Client: A loop of my target, a nucleotidyltransferase domain-containing protein from Neptuniibacter, presents a phenylalanine to my minibinder.

The target sequence is: MTNQQLAKQLGINTATLLDLQQILSTHLSSKNIVNAFGSRSRGNAKKFSDLDLCITGDSLSYTQLAKIKEELSESDIPIFVEVTQETDLSDSFKQAIKEDFINIPF

The starting binder is: NIFDDEEDVKDNLKYFIRALEGNVEDDSEEFPEIKRLVAEFFIEALGIEEKEVRRVLSRVSVKMLIRMLKMLLEEASQ

Computed backbone of the complex, before any changes:
């Protein structure tokens, strides 16, 4: 999936996607995978729907996750981005969101 | 009709952006009133669903609201 196709699927502009990818690449390694889920991953988002992200792979410390959230809040991204990591989620919630997963490469 | 063309929409967006950039902080006493006016504009002029407008504006910082308004202004200018 190209960045243009991914941005269209998520209902965000390409500049927002590039800003997000830049922040992710600054703080995560090749051992991490980031997936979108929820309404934006299903292609039926409303104008201001949250972008929900799940980080998998190597576990992040509280400080590492906090830095990502801070940089997102300081960026030009014009929607709320909710970030969680898989290891913080209950098994039932993980199962509920896996079918929605769309990979966000960085 | 309060909002009768695309130029009026852009003018209102610019007005709100300038008002917020003019020393409004998250704890400013005027921020709730500005949000109320923005909510009315989102619903009446832009046709955004009232439930979505309420959810978003209850959570938004000054910084985030400015970003949202700038995104909408860019869309209206295309």
């Amino acid at each position: 999936m190209t960045n243009q196709q991914l941005a269209k699927q998520l209902g965000i502009n390409t500049a927002t996607l590039l800003d997000l990818q830049q922040i992710l690449s600054t703080h995560l390694s090749s051992k991490n995978i980031v997936n979108a889920f929820g309404s934006r991953s299903r292609g039926n988002a409303k104008k201001f729907s949250d972008l929900d992200l799940c980080i998998t792979g190597d576990s992040l410390s509280y400080t590492q996750l906090a830095k990502i959230k801070e940089e997102l809040s300081e960026s030009d991204i014009p929607i709320f981005v909710e970030v969680t990591q898989e290891t913080d989620l209950s098994d039932s919630f993980k199962q509920a969101i896996k079918e929605d997963f769309i990979n966000i490469p960085f | 009709n309060i909002f009768d063309d695309e130029e009026d929409v852009k003018d209102n967006l610019k007005y709100f952006i300038r008002a917020l950039e003019g020393n409004v902080e998250d704890d400013s006493e005027e921020f709730p009133e500005i949000k109320r006016l923005v909510a009315e504009f989102f619903i009446e002029a832009l046709g955004i669903e009232e439930k979505e407008v309420r959810r978003v504006l209850s959570r938004v910082s000054v910084k985030m609201l400015i970003r949202m308004l700038k995104m909408l202004l860019e869309e209206a200018s295309q």

What surrounds that ring?

Consultant: Every structure and outcome here is computed, so statements about binding are predictions, not measurements. The ring is target Phe48, touched by binder Phe42, Val56, Met68, Met71 and Leu72. Binder Met64 covers target Pro78, Ile79 and Phe80, while target Lys46, Lys47 and Asp50 meet opposite charges. Each variant edits the template, our best binder so far, and is compared with it.

Client: What about Phe42 to Tyr, Glu49 to Ala, Arg59 to His and Met64 to Ile?

Consultant: This ranks far lower, with no reliable pose. Binder Glu49 loses the charge that pairs with target Lys46, and histidine probably cannot replace Arg59's salt bridges to target Asp50 and Glu82. No single edit can be blamed.

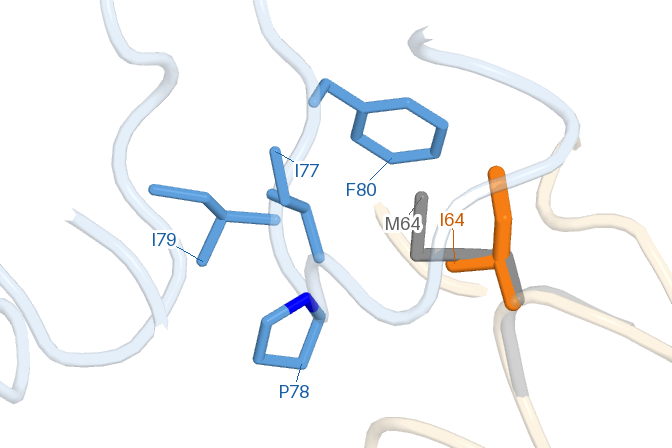
Met64 to Ile near target Pro78, Ile79 and Phe80, overlaid on the template's pose, with the old side chain gray, the new orange and target residues blue. Here and below, any dashes link polar atoms that lie close in one sampled model; only those that persist from model to model count as bonds in the text.

Client: Glu52 to Lys, Arg59 to Glu and Leu72 to Glu?

Consultant: Predicted affinity is much lower, and the placement is uncertain. Repulsion is plausible: the new lysine would face target Lys46, and binder Glu59 would face target Asp50 and Glu82.

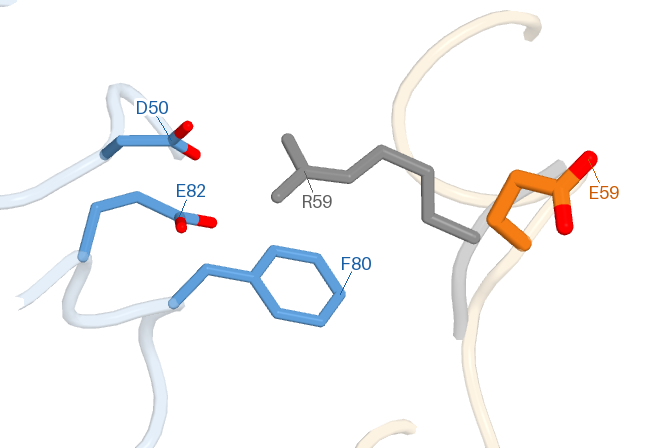
Arg59 to Glu near target Asp50, Phe80 and Glu82, overlaid on the template's pose.

Client: Glu52 to Asp, Ser61 to Asp, Arg67 to Lys and Met68 to Val?

Consultant: The ranking is essentially unchanged, so the template stays. Binder Asp52 trades a backbone hydrogen bond to target Phe48 for a salt bridge with target Lys46. In helix 4, Lys67 keeps arginine's bonds to the target's Ser73 and Ser75 backbone and adds Ile77, while the smaller Val68 loses target Phe80. Gains and losses may cancel.

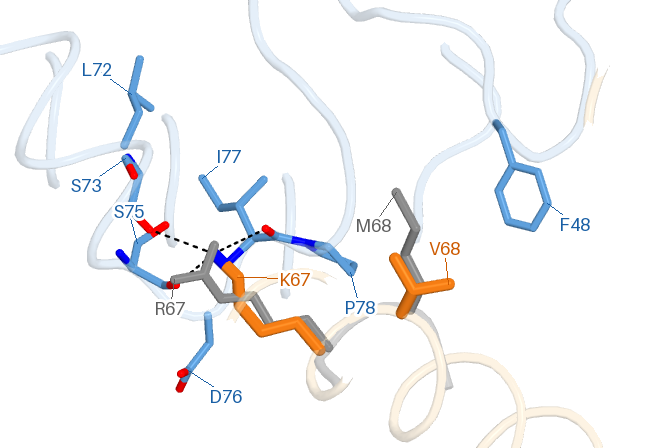
Arg67 to Lys and Met68 to Val beside target Phe48, Ser73, Ser75 and Ile77.

Client: Val56 to Phe, Met64 to Ala and Glu75 to Gln?

Consultant: These are expected to hurt badly, and no dependable pose emerges. Phenylalanine may crowd target Phe48, alanine is probably too short to cover the target's Pro78 to Phe80 stretch, and glutamine cannot form a salt bridge with target Lys47.

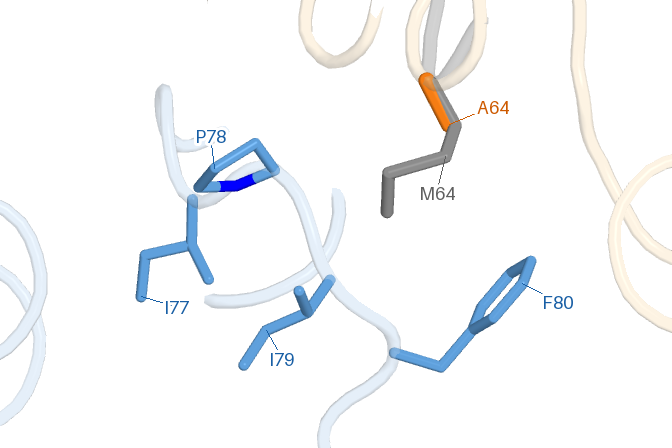
Met64 to Ala near target Pro78, Ile79 and Phe80, overlaid on the template's pose.

Client: Glu49 to Asp, Glu52 to Thr, Arg59 to Phe and Arg67 to Lys?

Consultant: The variant ranks far lower and has no trustworthy pose. Lys67 appeared in a tolerated variant, so suspicion falls more on helix 3, which gives up the charges facing target Lys46 and Asp50.

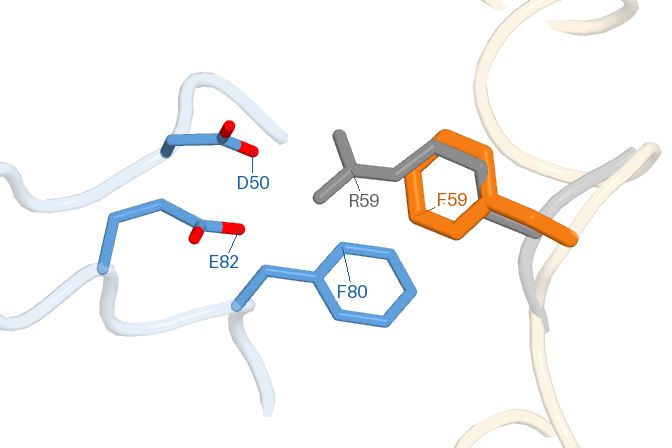
Arg59 to Phe near target Asp50, Phe80 and Glu82, overlaid on the template's pose.

Client: Phe42 to Tyr, Ile48 to Val, Glu49 to Gln and Met68 to Glu?

Consultant: Predicted affinity falls sharply, with the binder's position unresolved. Binder Met68 lies against target Phe48 and Phe80, where burying a charge should be costly. Neutralizing binder Glu49 also removes its pairing with target Lys46.

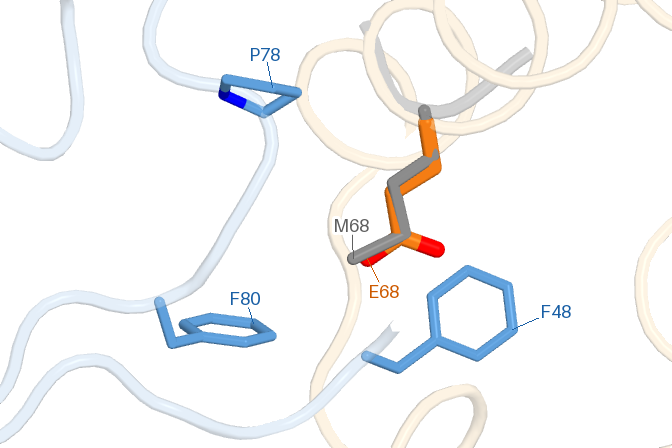
Met68 to Glu beside target Phe48, Pro78 and Phe80.

Client: Glu52 to Phe, Val56 to Arg, Met64 to Leu and Met68 to Leu?

Consultant: Together they rank far lower, without a credible pose. Arginine brings charge to a nonpolar contact with target Phe48, and binder Phe52 has no side-chain oxygen to bond with that residue's backbone. The leucines stay hydrophobic, but their own effect is unknown.

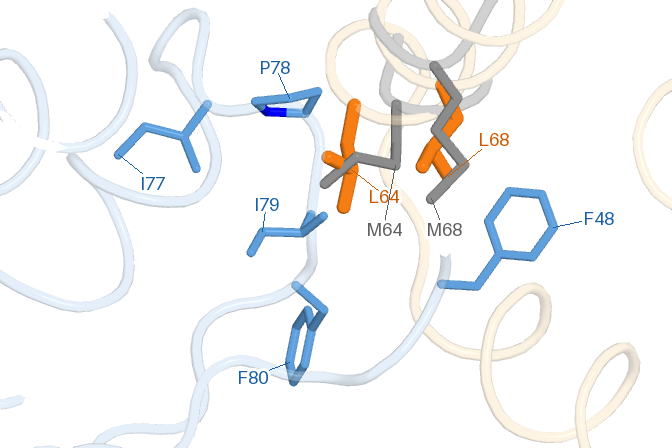
Met64 to Leu and Met68 to Leu beside target Phe48, Pro78 and Phe80.

Client: Glu52 to His, Lys63 to Ile and Met68 to Phe?

Consultant: They are expected to hurt severely, and the pose is unreliable. Binder Lys63's salt bridge to target Glu74 becomes impossible, and the acid near target Lys46 disappears. A rigid ring may also fit against target Phe48 and Phe80 less easily than flexible methionine.

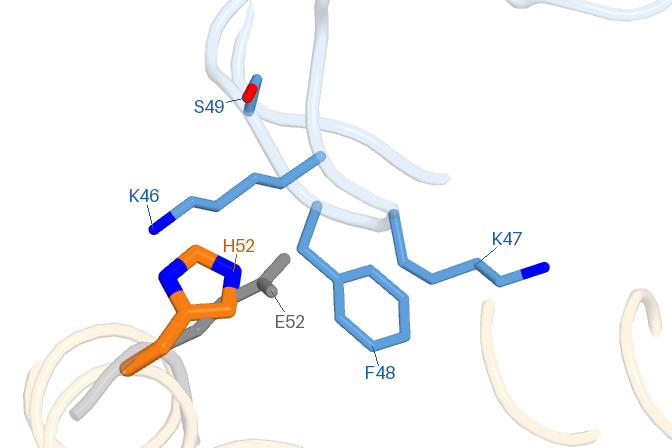
Glu52 to His near target Lys46 and Phe48, overlaid on the template's pose.

Client: Val56 to Met, Leu72 to Gln and Glu75 to Pro?

Consultant: This ranks far lower. Binder Met56 still meets target Phe48, but Gln72 only grazes the target's Lys47 and Phe48, and Pro75 loses the salt bridge to that lysine. Proline may also distort helix 4.

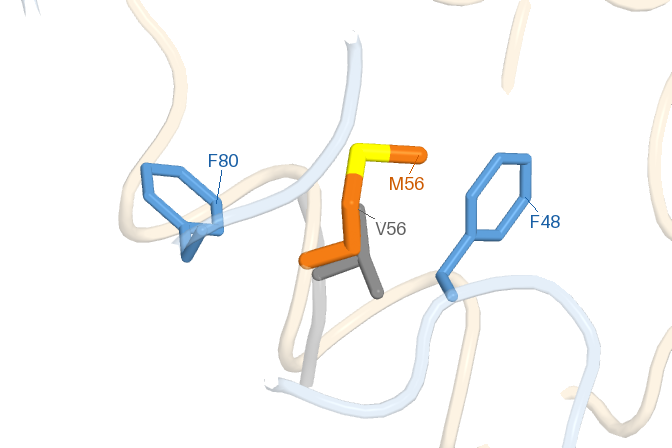
Val56 to Met beside target Phe48 and Phe80.

Client: Lys10 to Met, Glu49 to Asp and Val60 to Ala?

Consultant: Predicted affinity is higher, and this becomes the template. In the binder's loops, Asp49 keeps the salt bridge to target Lys46, while Ala60 retreats from target Phe80. Binder Glu52 now rests against target Phe48, though Met68 loses target Phe80, and Met10 makes no lasting contact. These shifts do not clearly explain the gain.

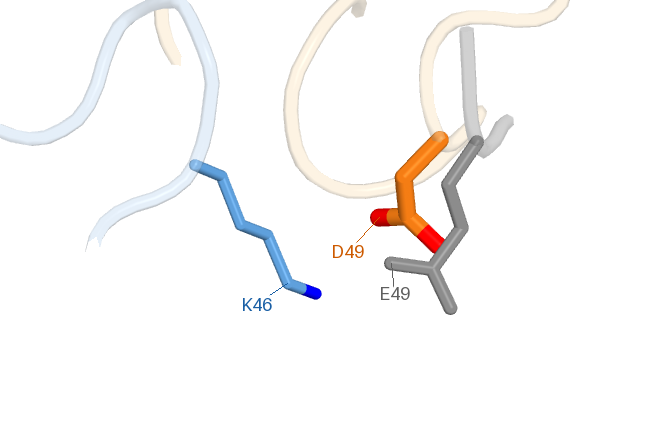
Glu49 to Asp beside target Lys46.

Client: Glu52 to Asp, Met68 to Thr and Leu72 to Val?

Consultant: The variant ranks far lower. Binder Asp52 lacks glutamate's backbone bonds to target Phe48 and Ser49, and binder Asp49 loses its salt bridge to target Lys46. Thr68 and Val72 still reach the target's Phe48, but shortening all three side chains together may loosen the fit.

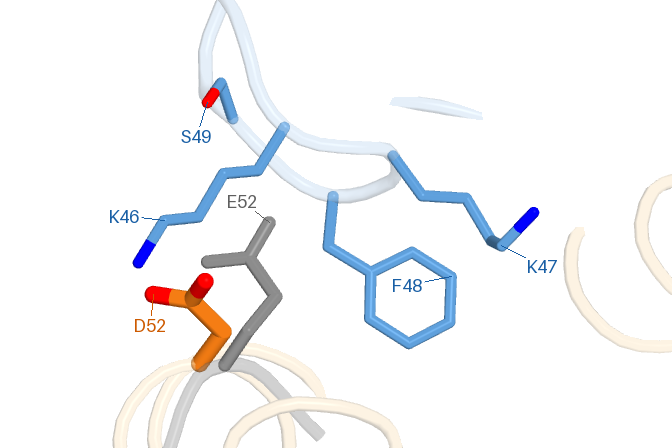
Glu52 to Asp beside target Lys46, Phe48 and Ser49.

Client: Glu52 to Gln, Arg55 to Ser, Met68 to Arg and Leu72 to Pro?

Consultant: Predicted affinity is far lower, with no settled pose. In the template, binder Arg55 bonds to the target's Phe48 backbone and pairs with its Asp50, which serine is unlikely to match. Arg68 brings charge toward the target's ring, and proline threatens helix 4.

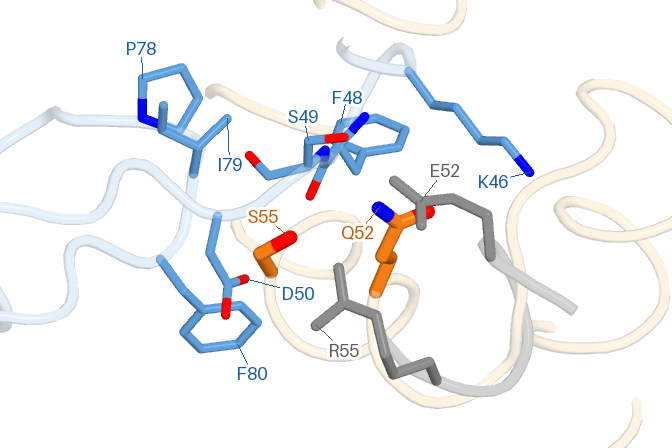
Glu52 to Gln and Arg55 to Ser near target Phe48 and Asp50, overlaid on the template's pose.

Client: Ile48 to Met, Glu52 to Met, Ala60 to Val and Arg67 to Lys?

Consultant: The set is expected to hurt greatly. Both methionines touch target Phe48, and Lys67 keeps its backbone bonds. However, the binder's hydrogen bonds from positions 52 and 55 to the target's Phe48 backbone vanish, suggesting that nonpolar contact cannot replace them.

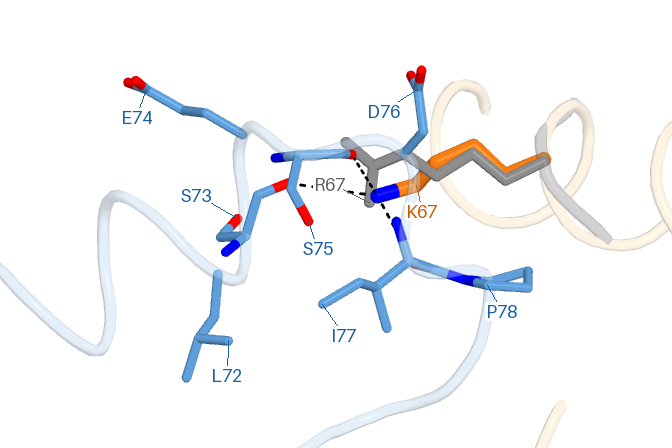
Arg67 to Lys beside target Ser73, Ser75, Ile77 and Pro78.

Client: Phe41 to Leu, Lys51 to Asp, Glu52 to Asp and Leu72 to Val?

Consultant: This ranks higher and becomes the template. Binder Asp52 now bonds to the backbone of target Lys47 and Phe48, and binder Ile48 settles against both as Val72 draws back. Leu41 and Asp51 make no steady contact, though the added negative charge may suit the target's lysines. Asp52 and Val72 fared poorly earlier alongside Thr68, so context seems to matter.

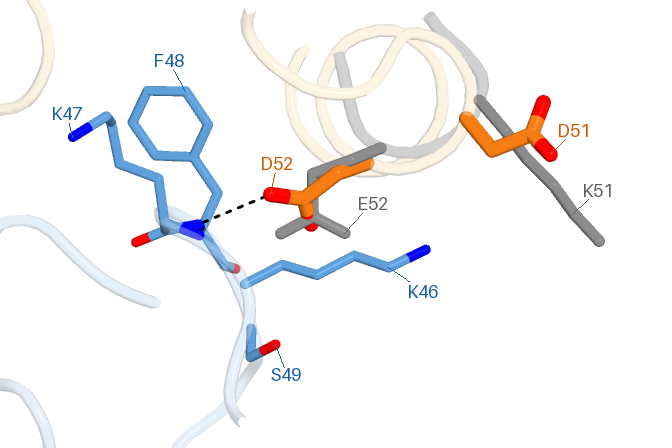
Glu52 to Asp and Lys51 to Asp near target Lys46, Lys47 and Phe48.

Client: Val9 to Ile, Val56 to Met and Met68 to Thr?

Consultant: Predicted affinity is about level, and the template stays. Binder Met56 and Thr68 keep target Phe48 but lose target Phe80, and binder Arg55 loses its hydrogen bond and salt bridge. The contacts do not reveal why this costs so little.

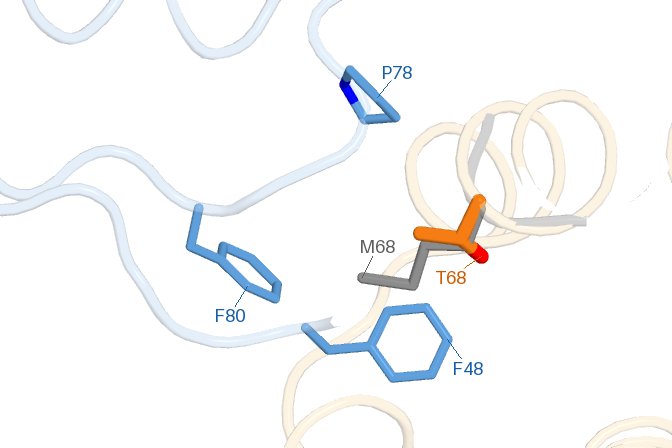
Met68 to Thr beside target Phe48, Pro78 and Phe80.

Client: Phe42 to Tyr, Asp52 to Gln, Met64 to Tyr and Arg67 to Ser?

Consultant: It ranks far lower, and no convincing pose remains. Serine is probably too short for Arg67's bonds to the target's Ser73 and Ser75 backbone. The tyrosines add bulk and hydroxyls at nonpolar contacts, and glutamine removes a charge near target Lys46.

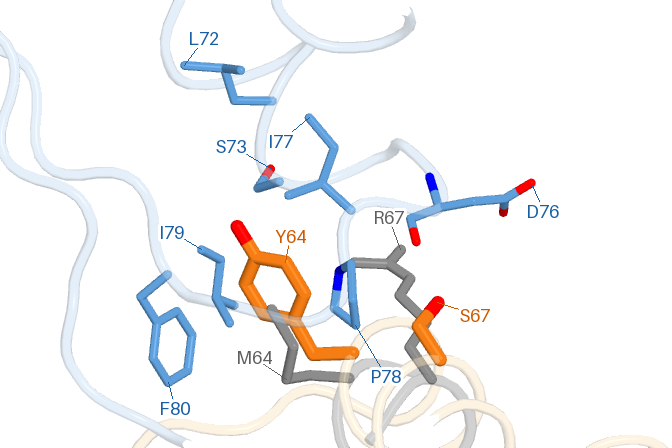
Arg67 to Ser and Met64 to Tyr beside target Ser73, Pro78 and Phe80.

Client: Ala19 to Leu, Asn23 to Gly and Met68 to Thr?

Consultant: These are expected to hurt. Binder Thr68 again keeps target Phe48 and loses Phe80, but that was tolerated alongside Ile9 and Met56. The helix 1 edits make no steady target contact and could act through the fold, since glycine tends to destabilize helices.

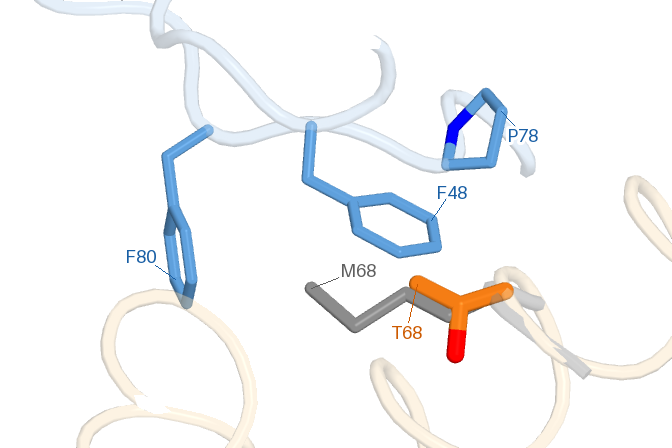
Met68 to Thr next to target Phe48 and Phe80.

Client: Which design comes out best?

Consultant: The template carrying Met10, Leu41, Asp49, Asp51, Asp52, Ala60 and Val72 ranks higher than the start, with a confidently modelled interface.

Its sequence is: NIFDDEEDVMDNLKYFIRALEGNVEDDSEEFPEIKRLVAELFIEALGIDEDDVRRVLSRASVKMLIRMLKMVLEEASQ

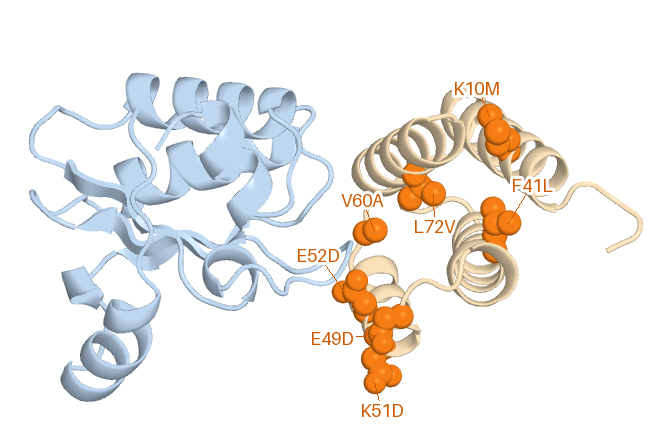
The final complex, with the target pale blue, the binder pale orange and side chains differing from the start as orange spheres.

Client: What does this target want from a binder?

Consultant: The predictions favor a nonpolar pocket for target Phe48, lined by binder Phe42, Ile48, Val53, Val56, Met68 and Met71, with Met64 covering target Pro78 to Phe80. They favor acids at binder positions 49, 52 and 75, facing target Lys46 and Lys47, with position 52 also bonding to that loop's backbone. Long basic side chains suit the rest: binder Arg55 for target Asp50, Arg59 against target Phe80, and arginine or possibly lysine at 67 for the target's Ser73 and Ser75 backbone.

They disfavor charges in the pocket, proline in helix 4, removing those acids, and replacing binder Phe42, Arg59 or Met64. Since edits always come in groups, each single-position preference remains an inference.